Fitting a minibinder to the helicase BlpT

The site on BlpT, a helicase from Enterococcus, poses a problem of mixed chemistry. Positively charged side chains lie along helices that also expose leucines, with a tyrosine-bearing loop nearby. A binder has to cover the greasy parts while leaving the polar groups with partners or access to water.

Target sequence: MSEMKLGIRYLEELQKAFSHRLLQTSDEIKFAESLKDCLKQVKQQEKVDNRYYISFERFYQQASLLIGLSTLQLSDEEKQDWLAFRKWHEEVVKPNLHLYGPVII

Starting binder, 80 residues: SLSDDDAEDIVELEQELVDEAFDIFPRNKKKKKAIKKILKNYIKILQKYENDPKFKKHRKKLKKNIKKAKKLIKKIEKAL

All structures here are computed, and each outcome is a prediction about binding rather than a measurement. The binder lays its first helix along the target's helices, while its second reaches both the leucines and the loop. Each step is compared with the baseline, the best design up to that point. Residues belong to the binder unless assigned to the target.

Step 1. A21L replaces a first-helix alanine that has no steady target contact. The design is predicted to bind far better and becomes the baseline. Leucine only grazes target L65 and L69. It probably extends the hydrophobic face, although such light contact does not fully explain the gain.

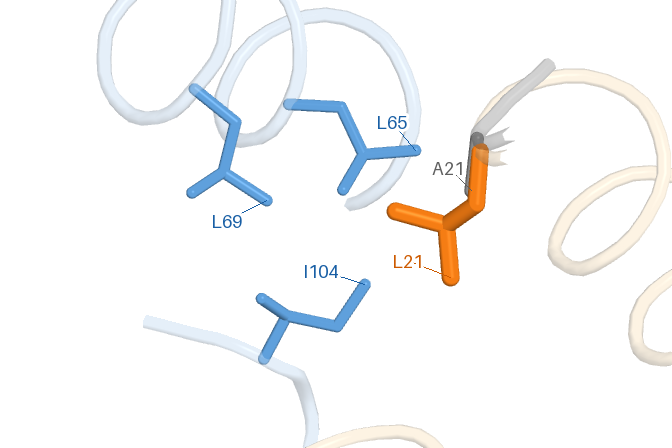
A21L near target L65, L69 and I104, with the old side chain gray, the new one orange and target residues blue. Only one of the repeated predictions is pictured each time, with dashes for its possible hydrogen bonds; only those that persist from model to model count as bonds in the text.

Step 2. E20D/K31A/I45A shortens three side chains. E20 forms a salt bridge with target K30 and lies against target Q62 and L65. In the second helix, K31 touches target L69 and hydrogen-bonds to the backbone of target S70, while I45 meets target G101. The ranking is about level, so the baseline stays. D20 retains only target L65 and A31 loses the hydrogen bond. A45 adds target Y100, and R27 finds target D27 and S70, which may compensate.

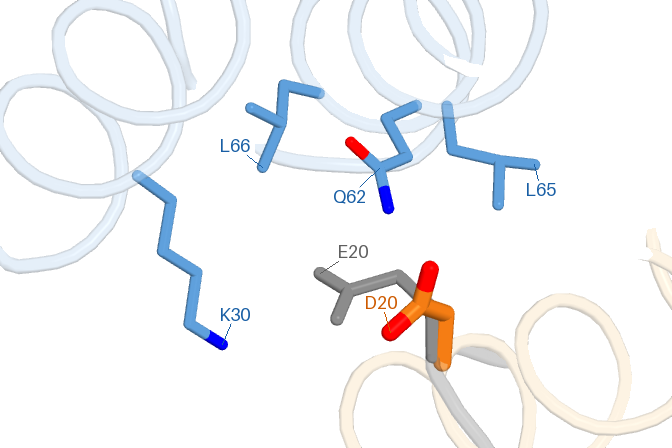
E20D beside target K30, Q62, L65 and L66.

Step 3. I38V trims a second-helix residue that brushes target L69. Predicted binding is essentially unchanged, and the swap is not kept. Valine settles against that leucine as I35 loses it, suggesting that contact is merely redistributed.

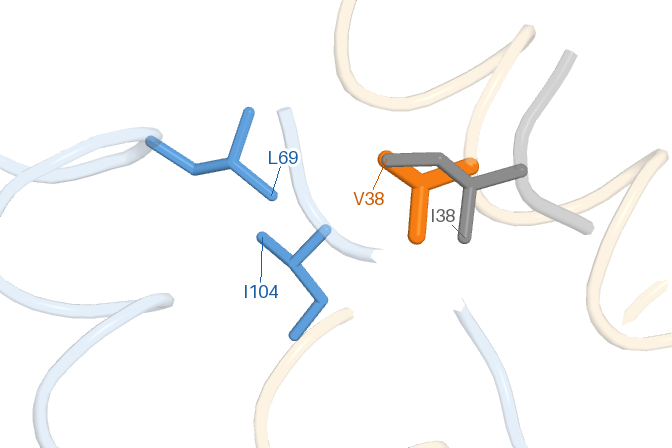
I38V with target L69 and I104.

Step 4. D6Q/E20D/I45V alters D6, which hydrogen-bonds to target N50 from early in the first helix, together with E20 and I45, the partners of target K30 and G101. The modelled interaction gets much weaker, and all three are dropped. Q6 and S1 make no hydrogen bond to target N50, and D20 again lacks the salt bridge. Since E20D was tolerated in other company, suspicion falls on D6Q, though nothing isolates it.

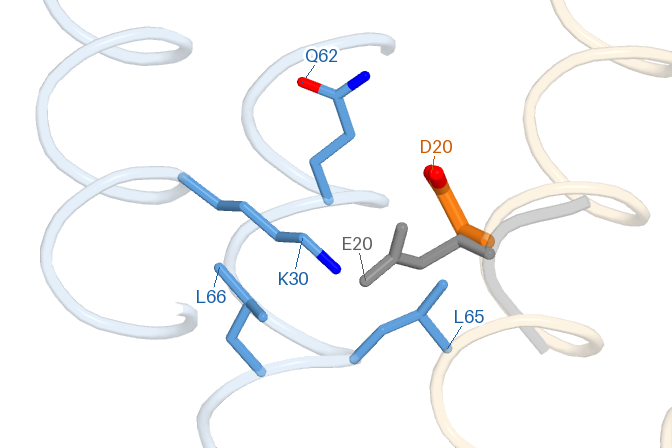
E20D and target K30, Q62, L65 and L66.

Step 5. E14S/L17P/D52G changes E14, which has no steady target contact; L17, which rests on target L65 and I104; and the loop residue D52, which hydrogen-bonds to target Y100. The design ranks far lower and is discarded. No reliable binding pose emerges. Proline could disrupt the first helix, but the other swaps may share the blame.

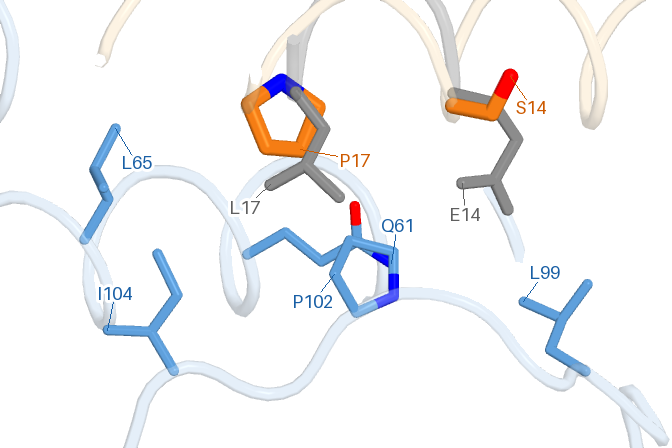
L17P and E14S with target Q61, L65, L99, P102 and I104.

Step 6. L13M/I38V/D52N combines a swap at L13, which lies against target R58 and Q61, with swaps at I38 and D52, the neighbours of target L69 and Y100. It is predicted to bind worse, and the baseline holds. M13 adds target E57, V38 skims target I104, and N52 has no steady contact. Losing the bond to the tyrosine is a plausible cost.

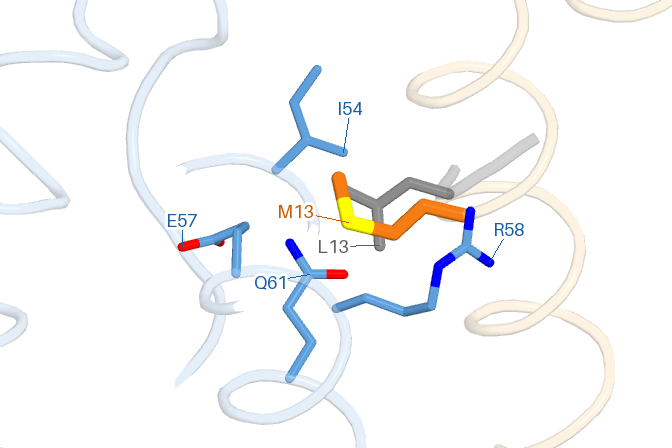
L13M among target I54, E57, R58 and Q61.

Step 7. D6N turns the acid that hydrogen-bonds to target N50 into a neutral amide. The modelled interaction weakens sharply, and the swap is rejected. N6 still touches target N50 but loses the bond, as Q6 did, and E20 and I24 shed contacts farther along. The carboxylate, a strong hydrogen-bond acceptor, probably anchors this end of the helix.

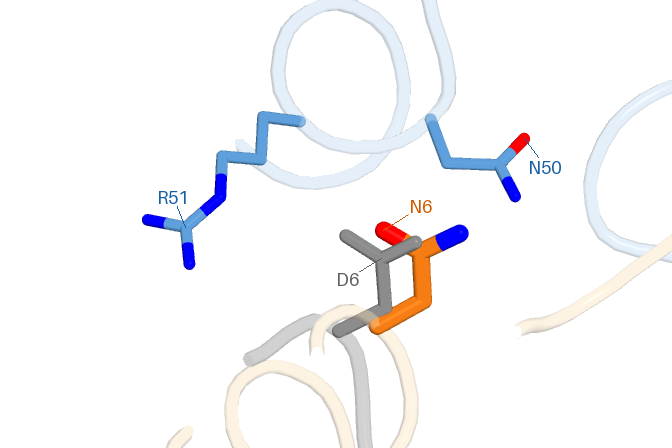
D6N next to target N50 and R51.

Step 8. E14D removes one methylene from a residue without a steady target partner. The design ranks much lower, so E14 stays. The complex has no dependable pose, and contacts do not explain why. Aspartate, like the serine tried earlier, favors helices less than glutamate does, which may matter.

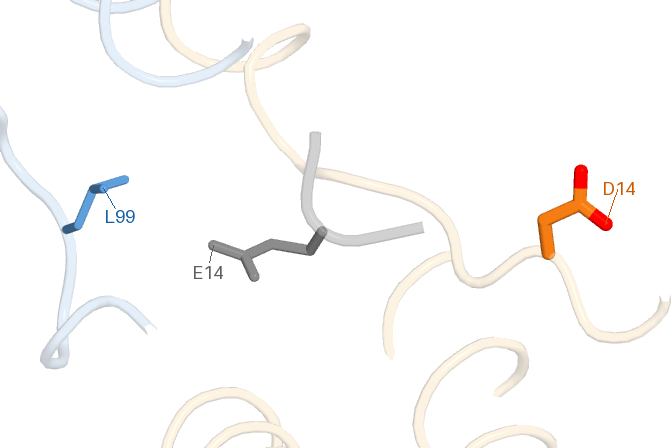
E14D near target L99, with the variant laid onto the earlier design's pose.

Step 9. L13M alone replaces the leucine against target R58 and Q61. This design is predicted to bind better and becomes the baseline. Methionine also reaches target E57, and E12 gains a salt bridge with target R58. Its flexible chain likely fits along the hydrocarbon stems of these polar residues. The loss in step 6 therefore seems to come from the accompanying swaps.

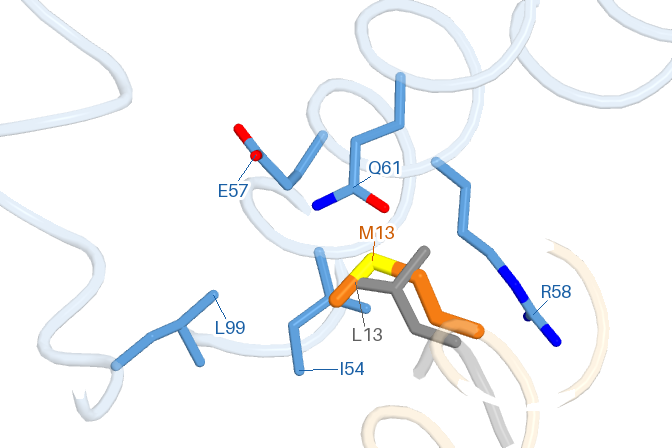
L13M with target I54, E57, R58, Q61 and L99.

Step 10. D5Y puts an aromatic ring in place of an acid that just reaches target R51. Predicted binding is much worse, and the swap is dropped. Y5 finds no steady partner, and D9 loses its salt bridge to that arginine. Negative charge here may help hold the arginine in position.

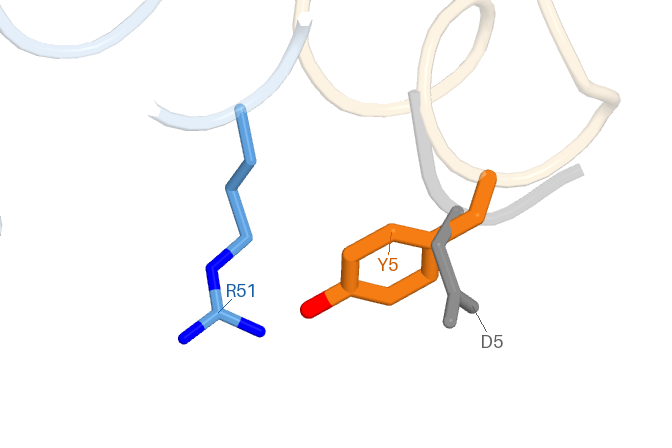
D5Y beside target R51.

Step 11. F22W enlarges a first-helix residue that makes no steady contact with the target. The ranking hardly moves, and F22 remains. Tryptophan makes none either, so the extra bulk apparently has nothing to cover.

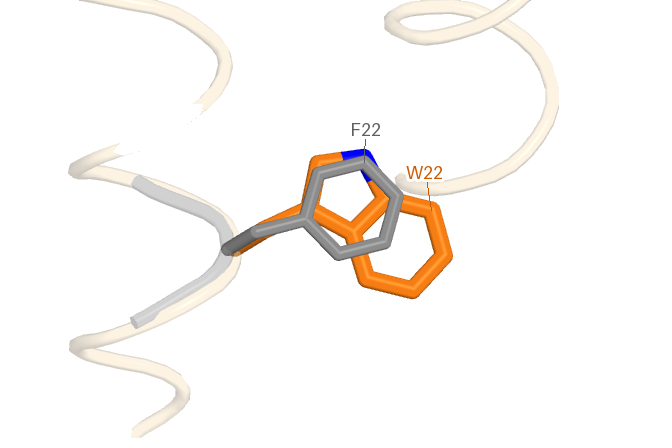
F22W, with no target residue close enough to be drawn.

Step 12. E16F replaces a glutamate paired with target R58. The modelled interaction gets far weaker, leaving the baseline in place. The ring leans on target Q62, but the salt bridge disappears, as do those of D9 and E12. One new packing contact seems a poor trade for this charged network.

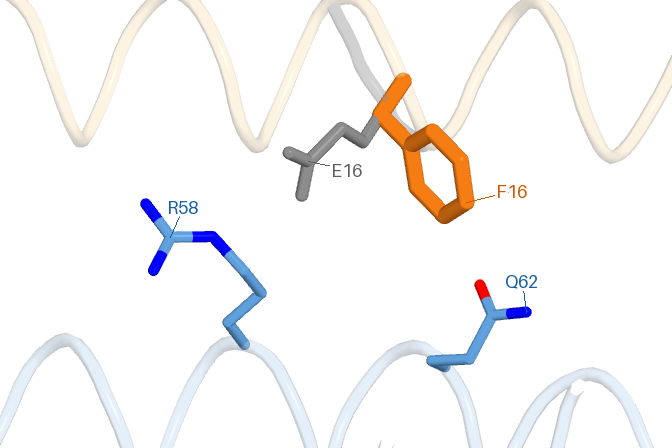
E16F with target R58 and Q62.

Step 13. D52P changes the loop residue that touches and hydrogen-bonds to target Y100. It ranks far lower and is set aside. P52 has no steady contact, K48 loses the tyrosine too, and L17 and Y42 lose target V103. With glycine and asparagine also appearing in lower-ranked designs, the aspartate's bond looks important, though proline may also distort the loop.

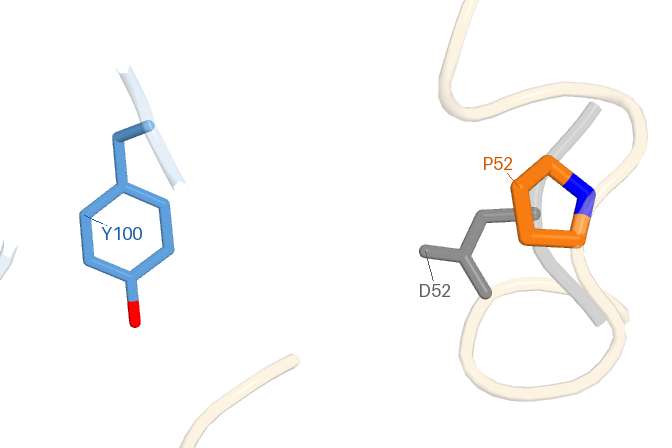
D52P near target Y100.

Step 14. I24M swaps the first-helix residue that covers target L65, L69 and S70. The design is predicted to bind much worse, so isoleucine stays. Methionine touches the same three residues, and only E20's contact with target Q62 is lost. The contacts explain little; a stiffer, branched side chain may simply fit better.

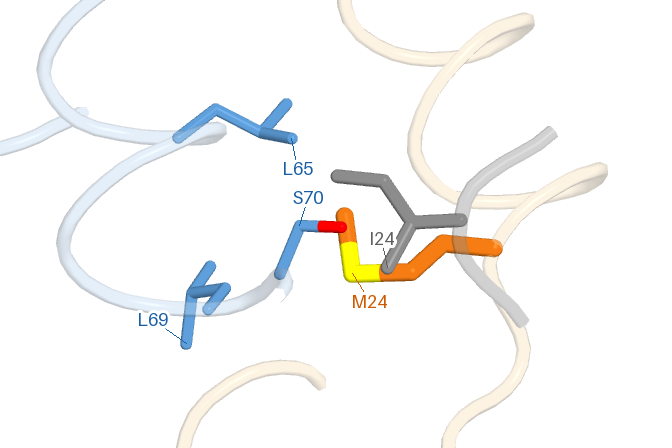
I24M against target L65, L69 and S70.

Step 15. D5E lengthens the acid at the edge of target R51. Predicted binding is about the same, and the baseline is retained. E5 forms a salt bridge with the arginine, perhaps too exposed to water to add much. Alongside D5Y, this suggests that charge matters more here than reach.

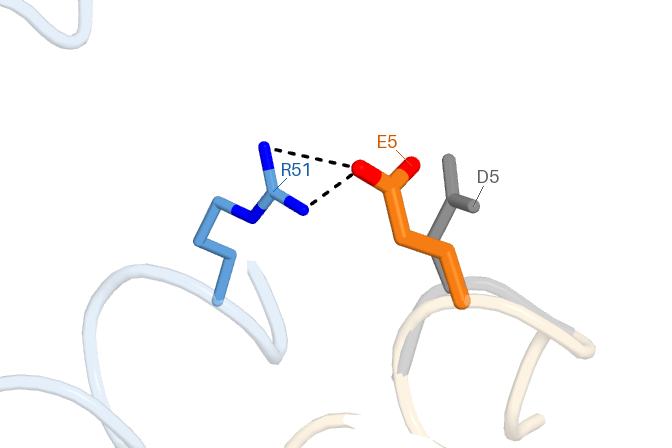
D5E and target R51.

Step 16. E20M/N41D/K48A removes E20's salt bridge with target K30. It also changes N41, which hydrogen-bonds to the backbone of target P102, and K48, which lies on target Y100. The modelled interaction gets stronger, and all three swaps enter the baseline. M20 lies against target Q62, L65 and L66, while E16 gains a hydrogen bond to target Q62. D41 has no steady contact, and A48 still meets the tyrosine. Better coverage of the leucines is a reasonable explanation, but no swap can be credited alone.

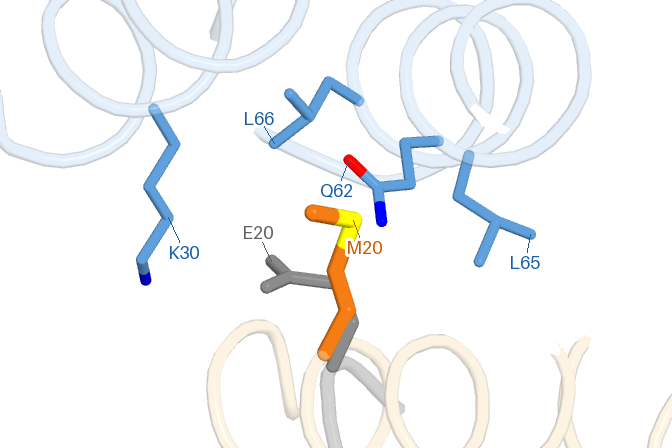
E20M amid target K30, Q62, L65 and L66.

Step 17. D5E/I10L/R27K makes three conservative swaps. D5 grazes target R51, I10 rests on target I54 and L99, and the loop residue R27 has no steady contact. The design ranks about level and is not adopted. L10 keeps only target I54, while A48 and D52 lose target Y100. The contacts do not explain why these losses cost so little, and they caution against treating D52's bond as indispensable.

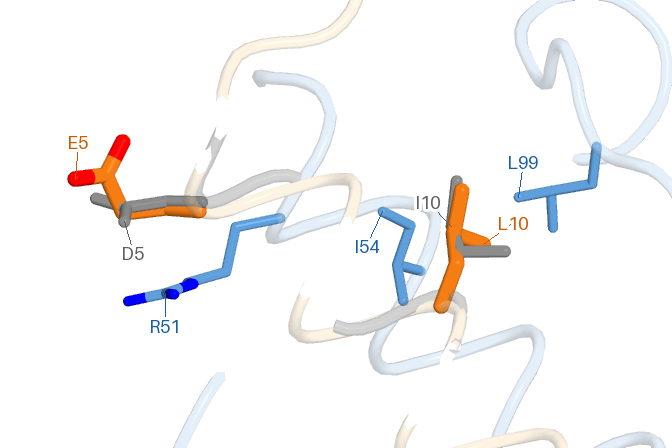
I10L and D5E with target R51, I54 and L99.

Step 18. L2R/E16W/D23G replaces L2, which brushes target N50; E16, which bonds to target R58 and Q62; and D23, now paired with target K30. Predicted binding is far worse, and the swaps are discarded. No trustworthy pose is found. Removing two acids and adding an arginine probably suits this positive surface poorly, and glycine may loosen the helix, but the effects cannot be separated.

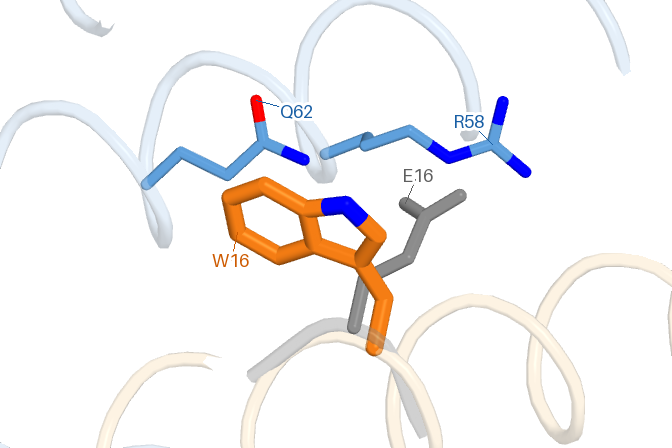
E16W near target R58 and Q62.

The best design is the one from step 16, carrying L13M/E20M/A21L/N41D/K48A. It is predicted to bind far better than the starting binder, and its interface is modelled with confidence.

Final sequence: SLSDDDAEDIVEMEQELVDMLFDIFPRNKKKKKAIKKILKDYIKILQAYENDPKFKKHRKKLKKNIKKAKKLIKKIEKAL

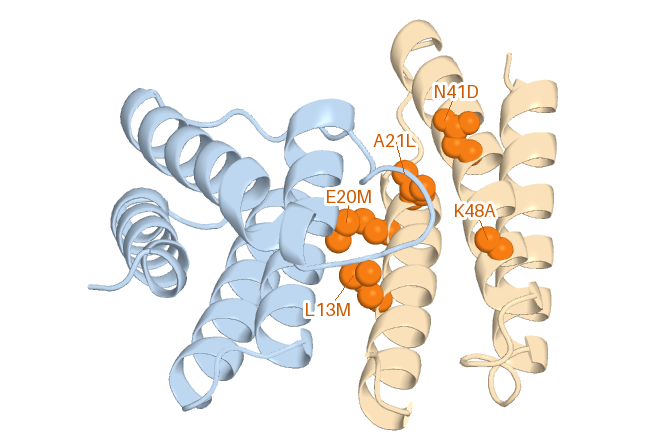
The whole final complex, with the target pale blue, the binder pale orange and side chains that differ from the start as orange spheres.

The predictions favor a first helix that changes character along its length. Its early turns need acids: D6 for target N50, D5 (or glutamate) and D9 near target R51, and E12 and E16 for target R58. Hydrophobic side chains run beside them, with I10 on target I54 and L99 and a flexible M13 along target E57 and R58. Farther on, L17, M20, L21 and the branched I24 cover the patch around target L65, L66 and L69, while D23 pairs with target K30. The second helix adds K31 and I35 at target L69, and I45, A48 and Y49 at target Y100, where the following loop is best left with D52.

The models disfavor amides at position 6, aromatic rings at 5 and 16, aspartate at 14, methionine at 24 and proline at 52. Proline or glycine within the first helix also looks risky, though each was tried only in combination.